# Designing a nanobody against endonuclease YhcR

The target is endonuclease YhcR from Bacteroidota, and the sequence used here may be just one domain of the protein. The binder is a 123-residue nanobody.

Target sequence: MYISVKEQQILKTHLKVAKVVDGDGLIVTNLINKQEEEIRLLGIDAPELRMCGKLDQDERETHIAGQLLMKMGRMAQKFMIEVAPPETSVTIVQEIENLKDAYGRTLAYVILPDGRCLNEIMVTEGFAKPYNRFFCSELPKYQLLSNTAKIKGKRLFSILKNW

Starting nanobody: QVQLVESGGGLAKPGGSLRLSCVATGTIFKIVSMGWYRQAPGKDRELVAEIFIDGTTDYADSVKGRFTISRDDAKNAVYLQMSDLKSEDTAVYYCNIFEAYRSGLHLLADNYWGQGTRVTVSS

Predicted starting complex, target first:
Amino acid sequence: MYISVKEQQILKTHLKVAKVVDGDGLIVTNLINKQEEEIRLLGIDAPELRMCGKLDQDERETHIAGQLLMKMGRMAQKFMIEVAPPETSVTIVQEIENLKDAYGRTLAYVILPDGRCLNEIMVTEGFAKPYNRFFCSELPKYQLLSNTAKIKGKRLFSILKNW
Amino acid sequence: QVQLVESGGGLAKPGGSLRLSCVATGTIFKIVSMGWYRQAPGKDRELVAEIFIDGTTDYADSVKGRFTISRDDAKNAVYLQMSDLKSEDTAVYYCNIFEAYRSGLHLLADNYWGQGTRVTVSS
């Protein structure tokens, strides 16, 4: 008989959105110590907004023009601003195995005041895909949600089914 | 080859209204977005409003609540309803479309621009 052990998590509260960077990144301010922290939304990947190595890689892998990918990234950013505008209070949830990326950004799920997960919303609405390069506990759920959004032709999938 | 024809510019008083129109003609595959940009003398061209194929819109902060963008896909047209006009809205307004098209295995994209229509807001 197998006992499923839930992954260890860290909660951080007393945060508010300072800036939405793109469709998978935002900056929060810690209201206690006043420091800013850049959050990379765990388990999801949105198109890039600007010229960078990641965009060049995306162009090569998908055969989609970088200009189009950046336009799609702008759409994702605008949606995140609509859902989680600056000054929105948030809680972040981190997995012990997934604390920071190679660039020092905090990997987290972002929880909105109404209890919804921003990461999940971005995938459900078709503005982000599962980030399959690294496992996280919500990844299998995001894969199902993304496939549903793709079949329904939601948002970015209305432009292109495979991106 | 895509060509854009703008109309509807002109002179307005503060608080007035204008409606800009832009019609795209030629061989067009998929218009991902249509939009309006503006350029005032001595300033860089800036986004005013953009509407995407899925109906998503984006507005410059300076025009939110005053301007409304819409598109008519049957006519390949985009419109900008400008209300509560201010002197700082004085500029040349340019229609833009962003087209995606296939070439072999690649999905490519191009921007097309109109010649511009002048909007002047003065008392």

The site on the target includes a loop (H63, I64, A65), the helix that follows it (Q67, L68, K71, R74, M75, K78), F127, and a stretch from R155 to L160. Numbering runs sequentially along each chain and follows no antibody scheme.

All structures here are computer models, and every effect on binding is a prediction drawn from them, not a measurement. Each step makes one replacement in the working design, the best one so far, and is compared with it.

## The target's helix and the loop before it

Step 1. In the nanobody's CDR3, F98 lies against the target's Q67, L68 and K71. What does F98L do?

Result: The replacement is predicted to be damaging and is dropped. The variant has no reliable modelled pose, so its contacts cannot be read. Leucine may be too small to cover the helix surface that the ring spans, but that is only an inference.

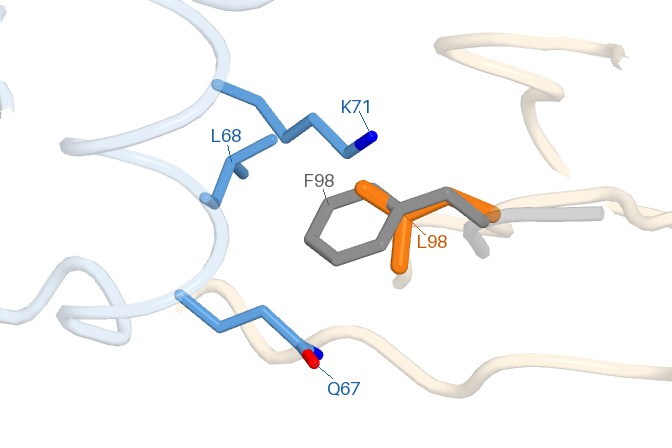
F98L beside the target's Q67, L68 and K71, with the old side chain in gray, the new one in orange and target residues in blue. Only one of the repeated predictions is pictured each time, with dashes for its possible hydrogen bonds; the discussion ignores those that don't recur across predictions.

Step 2. The nanobody's E50, in CDR2, forms a salt bridge with the target's K71. How does the shorter acid of E50D fare?

Result: It is predicted to be tolerated, with no real gain, so E50 stays. Aspartate keeps the salt bridge, and the nanobody's S33 adds a hydrogen bond to K71. The flexible lysine can probably meet an acid of either length.

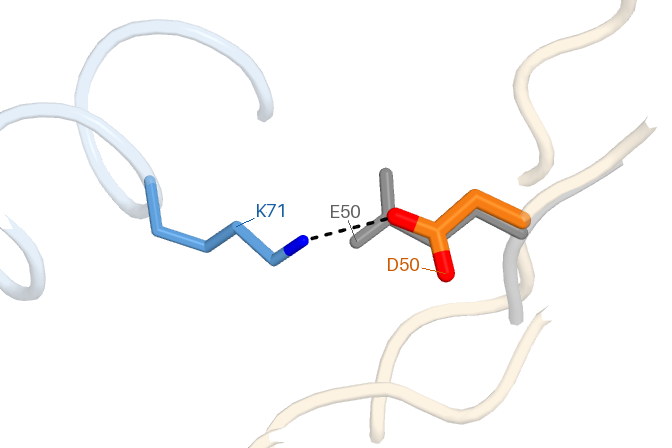
E50D and the target's K71.

Step 3. L107 in CDR3 makes backbone-to-backbone hydrogen bonds with the target's H63 and A65, while its side chain rests on I64, L68 and L160. What follows from L107I?

Result: This replacement is predicted to be highly advantageous and enters the working design. Isoleucine keeps both backbone bonds and the packing with I64 and L160, but leaves L68. In CDR1, K30 gains a hydrogen bond to the backbone of the target's S158 and packs against I159. Isoleucine branches at its first side-chain carbon, which favors an extended backbone and may steady the pairing with the target's loop.

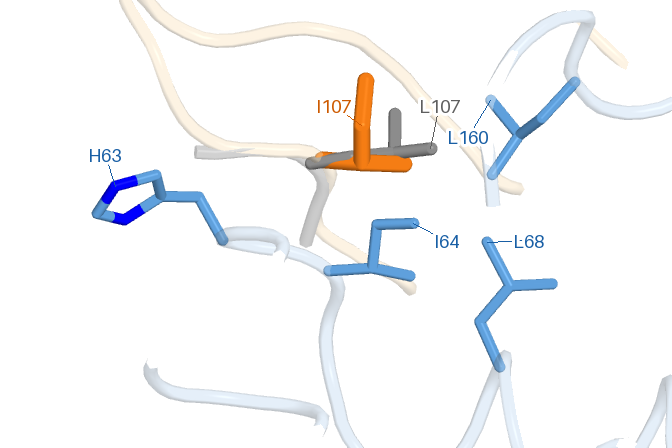
L107I among the target's H63, I64, L68 and L160.

## The R155 to I159 stretch and the edge by H63

Step 4. I53 in CDR2 sits against the target's I159. What is the effect of the aromatic ring introduced by I53F?

Result: The change is computed to be unfavorable, and I53 remains. Phenylalanine touches more of the target, adding M75 and R155, but the nanobody's K30 loses a hydrogen bond to the backbone of I159. A rigid ring may shift the neighboring loops enough to outweigh its extra contacts.

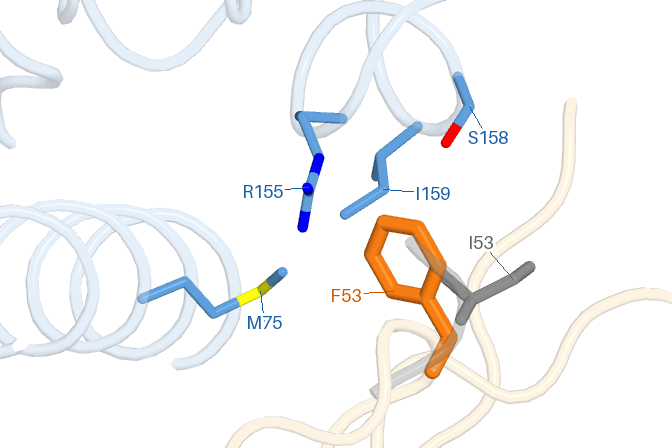
I53F near the target's M75, R155, S158 and I159.

Step 5. T56 in CDR2 hydrogen-bonds to the target's R155. What happens when T56S removes its methyl group?

Result: The replacement is computed to be about neutral and is not adopted. Serine makes no consistent contact with the target, which suggests that the bond to R155 contributes little.

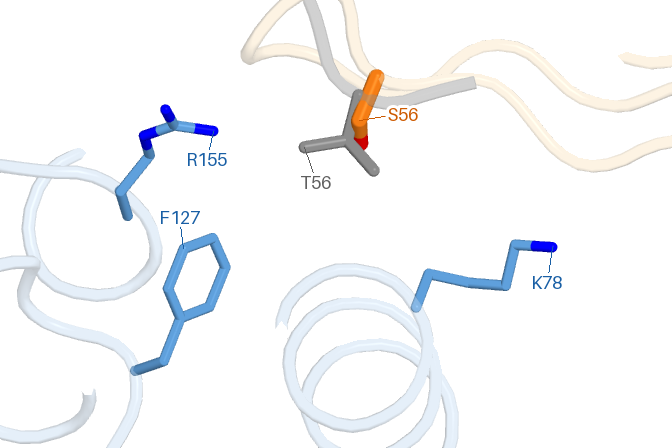
T56S with the target's K78, F127 and R155.

Step 6. H106 in CDR3 leans on the target's H63. How does H106N compare?

Result: Asparagine is predicted to be tolerated but brings no benefit, so histidine stays. The new side chain only grazes H63. Close packing between the two histidines therefore seems dispensable.

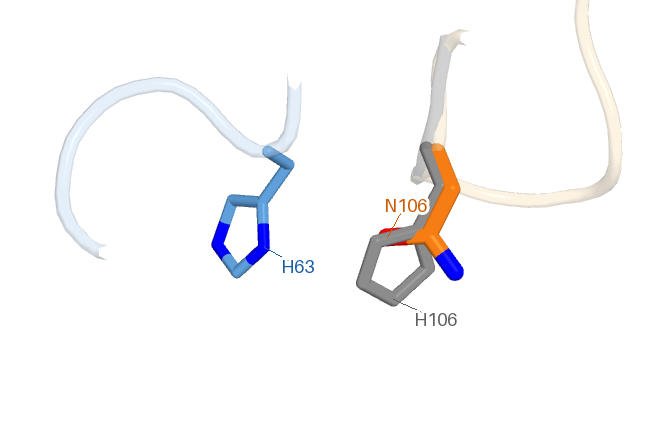
H106N next to the target's H63.

Step 7. I53R puts a long, positively charged side chain where the nanobody's isoleucine meets the target's I159. What comes of it?

Result: The computed effect is roughly neutral, and the working design is unchanged. Arginine still packs against I159, presumably through its carbon chain. It also hydrogen-bonds to the backbone of S158 while the nanobody's K30 loses its own bond there, so the exchange may simply cancel out.

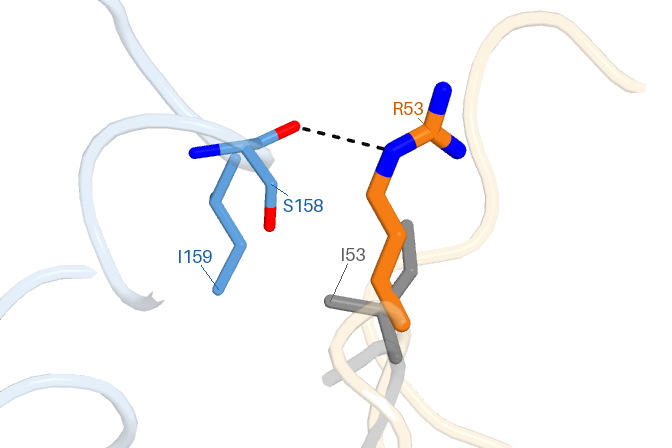
I53R beside the target's S158 and I159.

Step 8. I53H places a polar ring at the same contact with the target's I159. How does it fare?

Result: Histidine is predicted to be severely damaging and is set aside. It packs against S158 and I159 and hydrogen-bonds to both the backbone and side chain of S158, while the nanobody's D54 loses its packing with R155. These contacts do not readily explain so large a loss. Taken with phenylalanine and arginine, the outcome suggests that this position accepts an open chain more easily than a ring.

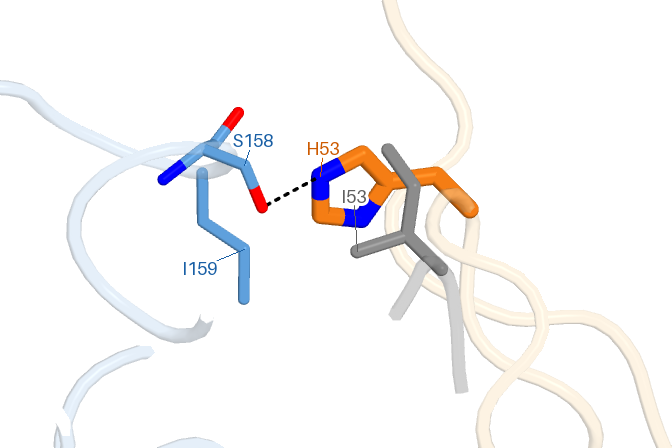
I53H beside the target's S158 and I159.

Step 9. D54 in CDR2 forms a salt bridge with the target's R155 and packs against both R155 and M75. What does the nonpolar side chain of D54L do here?

Result: The replacement is computed to be favorable and joins L107I in the working design. The salt bridge is gone, but leucine nestles among M75, F127, I159 and R155. The nanobody's F52 now reaches R74, and the backbone of T57 hydrogen-bonds to K78, although K30 and V32 stop packing against I159. Despite its arginine, this patch is largely hydrophobic, and covering it is probably worth more than a charge pair.

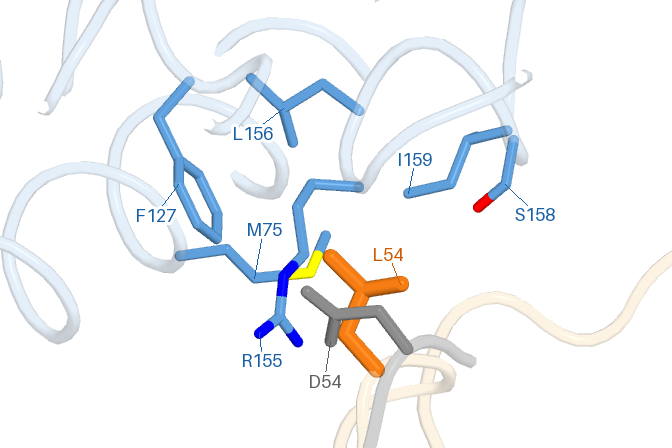
D54L among the target's M75, F127, R155, L156, S158 and I159.

## CDR3 and CDR2 around the helix

Step 10. The nanobody's I107 pairs with the backbone of the target's H63 and A65 and packs against I64 and L160. With L54 present, what does the reverse replacement I107L do?

Result: A strongly unfavorable effect is computed, so I107 is retained. Leucine touches L68 and L160 but loses I64 and both backbone bonds, and the bond from the nanobody's T57 to K78 also disappears. Leucine did make those backbone bonds in the starting design, so it probably supports the pairing less dependably rather than forbidding it.

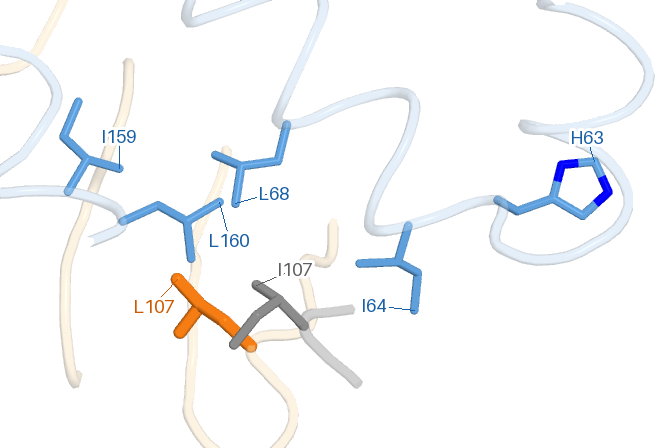
I107L with the target's H63, I64, L68, I159 and L160.

Step 11. I53 still rests on the target's I159, but its neighbor in CDR2 is now L54. How does I53F behave in this setting?

Result: Here it is predicted to be highly damaging, and isoleucine stays. The ring contacts M75 and I159, while the nanobody's L54 loses I159 and K30 loses its bond to that residue's backbone. Phenylalanine and leucine appear to compete for the same surface.

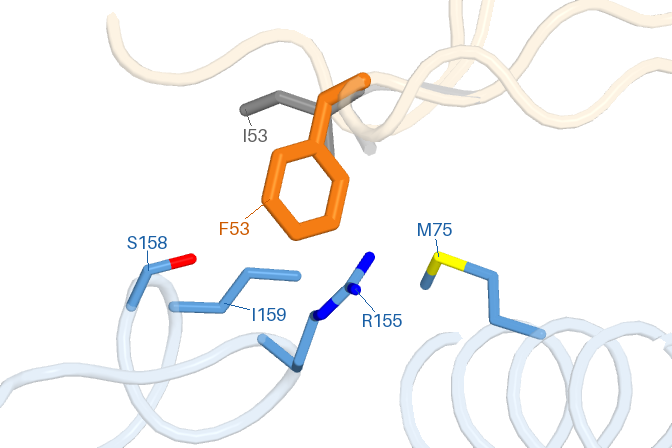
I53F near the target's M75, R155, S158 and I159.

Step 12. L105 in CDR3 only brushes the target's H63. What happens when L105G removes its side chain?

Result: The replacement is computed to be very unfavorable and is rejected. Glycine has no lasting target contact. The nanobody's H106 stops packing against H63, I107 loses its backbone bond to H63, and K30 loses its bond to the I159 backbone, although S33 gains one to K71. Glycine's flexibility probably loosens the loop that positions the next two residues.

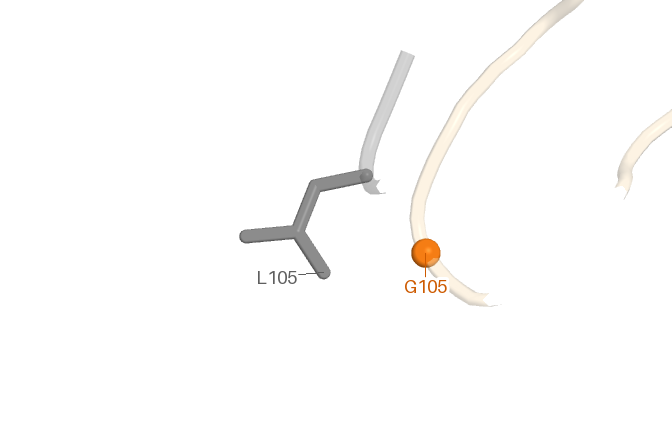
L105G, with no target residue near enough to be drawn.

Step 13. F52 in CDR2 lies across the target's K71, R74 and M75. What is the effect of the larger ring in F52W?

Result: Tryptophan is predicted to be severely damaging, so F52 stays. Its contacts shift along the helix to R74, M75 and K78, leaving K71. The nanobody's S33 hydrogen-bonds to K71, but L54 loses I159. The extra bulk may disturb how CDR2 sits on the hydrophobic patch.

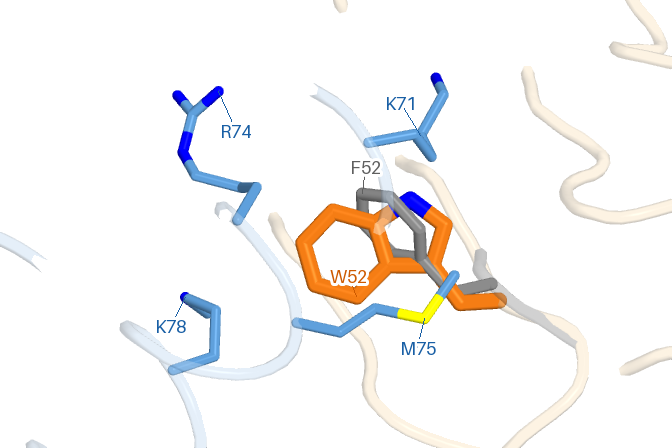
F52W along the target's K71, R74, M75 and K78.

Step 14. The nanobody's L54 contacts the target's M75, F127, R155 and I159. What follows from L54G?

Result: This change is computed to be unfavorable, and leucine is kept. Glycine offers only a backbone hydrogen bond to R155. The nanobody's K30 and V32 regain I159, but T57 loses its bond to K78 and N111 its bond to Q67. This suggests that leucine's benefit comes from filling the patch, beyond merely removing the original charge.

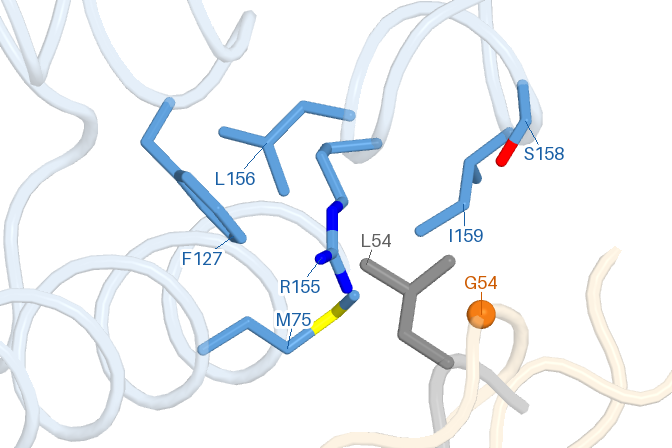
L54G among the target's M75, F127, R155, L156, S158 and I159.

Step 15. In the working design with L54, the nanobody's T56 makes only glancing contact with the target's M75 and E82. What does T56S do in this setting?

Result: Serine is now predicted to be advantageous and is carried forward. It packs against K78, and the nanobody's K30 regains its packing with I159. The smaller side chain may let CDR2 settle more comfortably around L54. The same replacement was neutral alongside D54, so its value seems to depend on its neighbors.

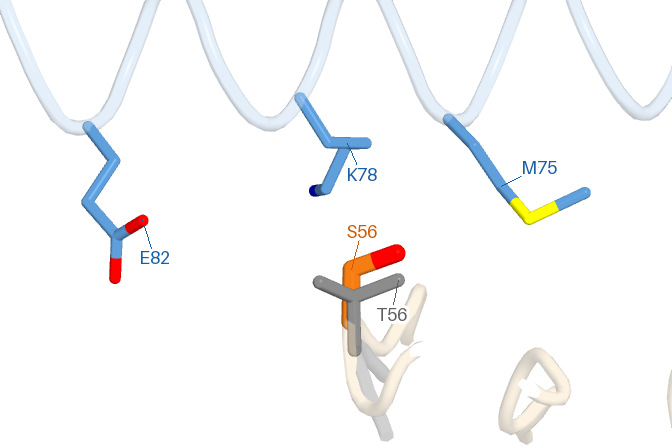
T56S with the target's M75, K78 and E82.

Step 16. With S56 in place, L105 in CDR3 still just skims the target's H63. How does L105G fare on this background?

Result: It is predicted to be damaging, and L105 remains. Glycine again makes no steady contact. The nanobody gains a hydrogen bond from S33 to K71 and packing of D58 with K78 and A109 with I64. However, K30 loses its packing with I159, and the H106 packing and I107 backbone bond to H63 vanish as before. That repeated loss supports a role for L105 in shaping the loop.

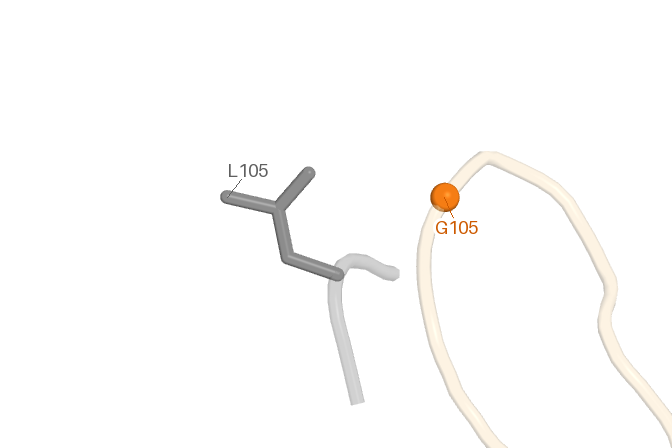
L105G, with no target residue close enough to appear.

## The complete interface

The best design carries L107I, D54L and T56S. It is predicted to be highly advantageous relative to the start, and its interface is modelled with confidence.

Best design: QVQLVESGGGLAKPGGSLRLSCVATGTIFKIVSMGWYRQAPGKDRELVAEIFILGSTDYADSVKGRFTISRDDAKNAVYLQMSDLKSEDTAVYYCNIFEAYRSGLHILADNYWGQGTRVTVSS

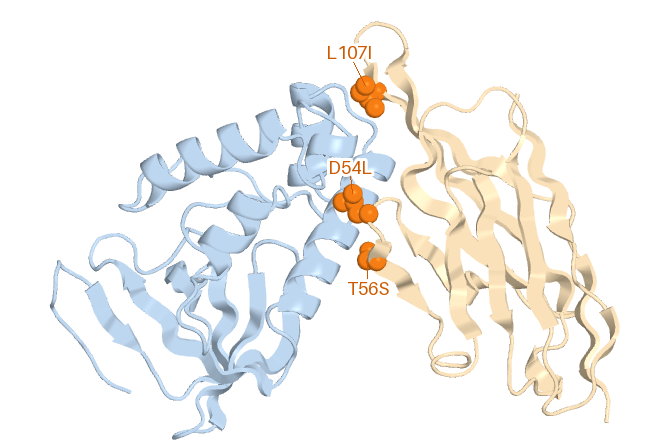
The whole final complex, with the target in pale blue, the nanobody in pale orange and side chains that differ from the start as orange spheres.

## What this target wants from a binder

At the target's H63 to A65 loop, the predictions favor backbone pairing with CDR3 and an isoleucine at nanobody position 107, packed against I64 and L160. They favor leucine over glycine at 105, even though it scarcely meets the target, while 106 accepts histidine or asparagine.

Along the helix, they favor phenylalanine at both 52 and 98, with tryptophan at the former and leucine at the latter best avoided. Either acid at 50 can pair with the target's K71. The nanobody's D58 forms salt bridges with R74 and K78, though its importance is untested.

On the patch formed by the target's M75, F127, R155 and I159, the predictions favor leucine at 54 over aspartate or glycine and, once it is there, serine at 56. Position 53 suits isoleucine and tolerates arginine, but phenylalanine and histidine are disfavored. In these models, extra contacts are a poor guide by themselves: the favored side chains are those that fit without unsettling their neighbors.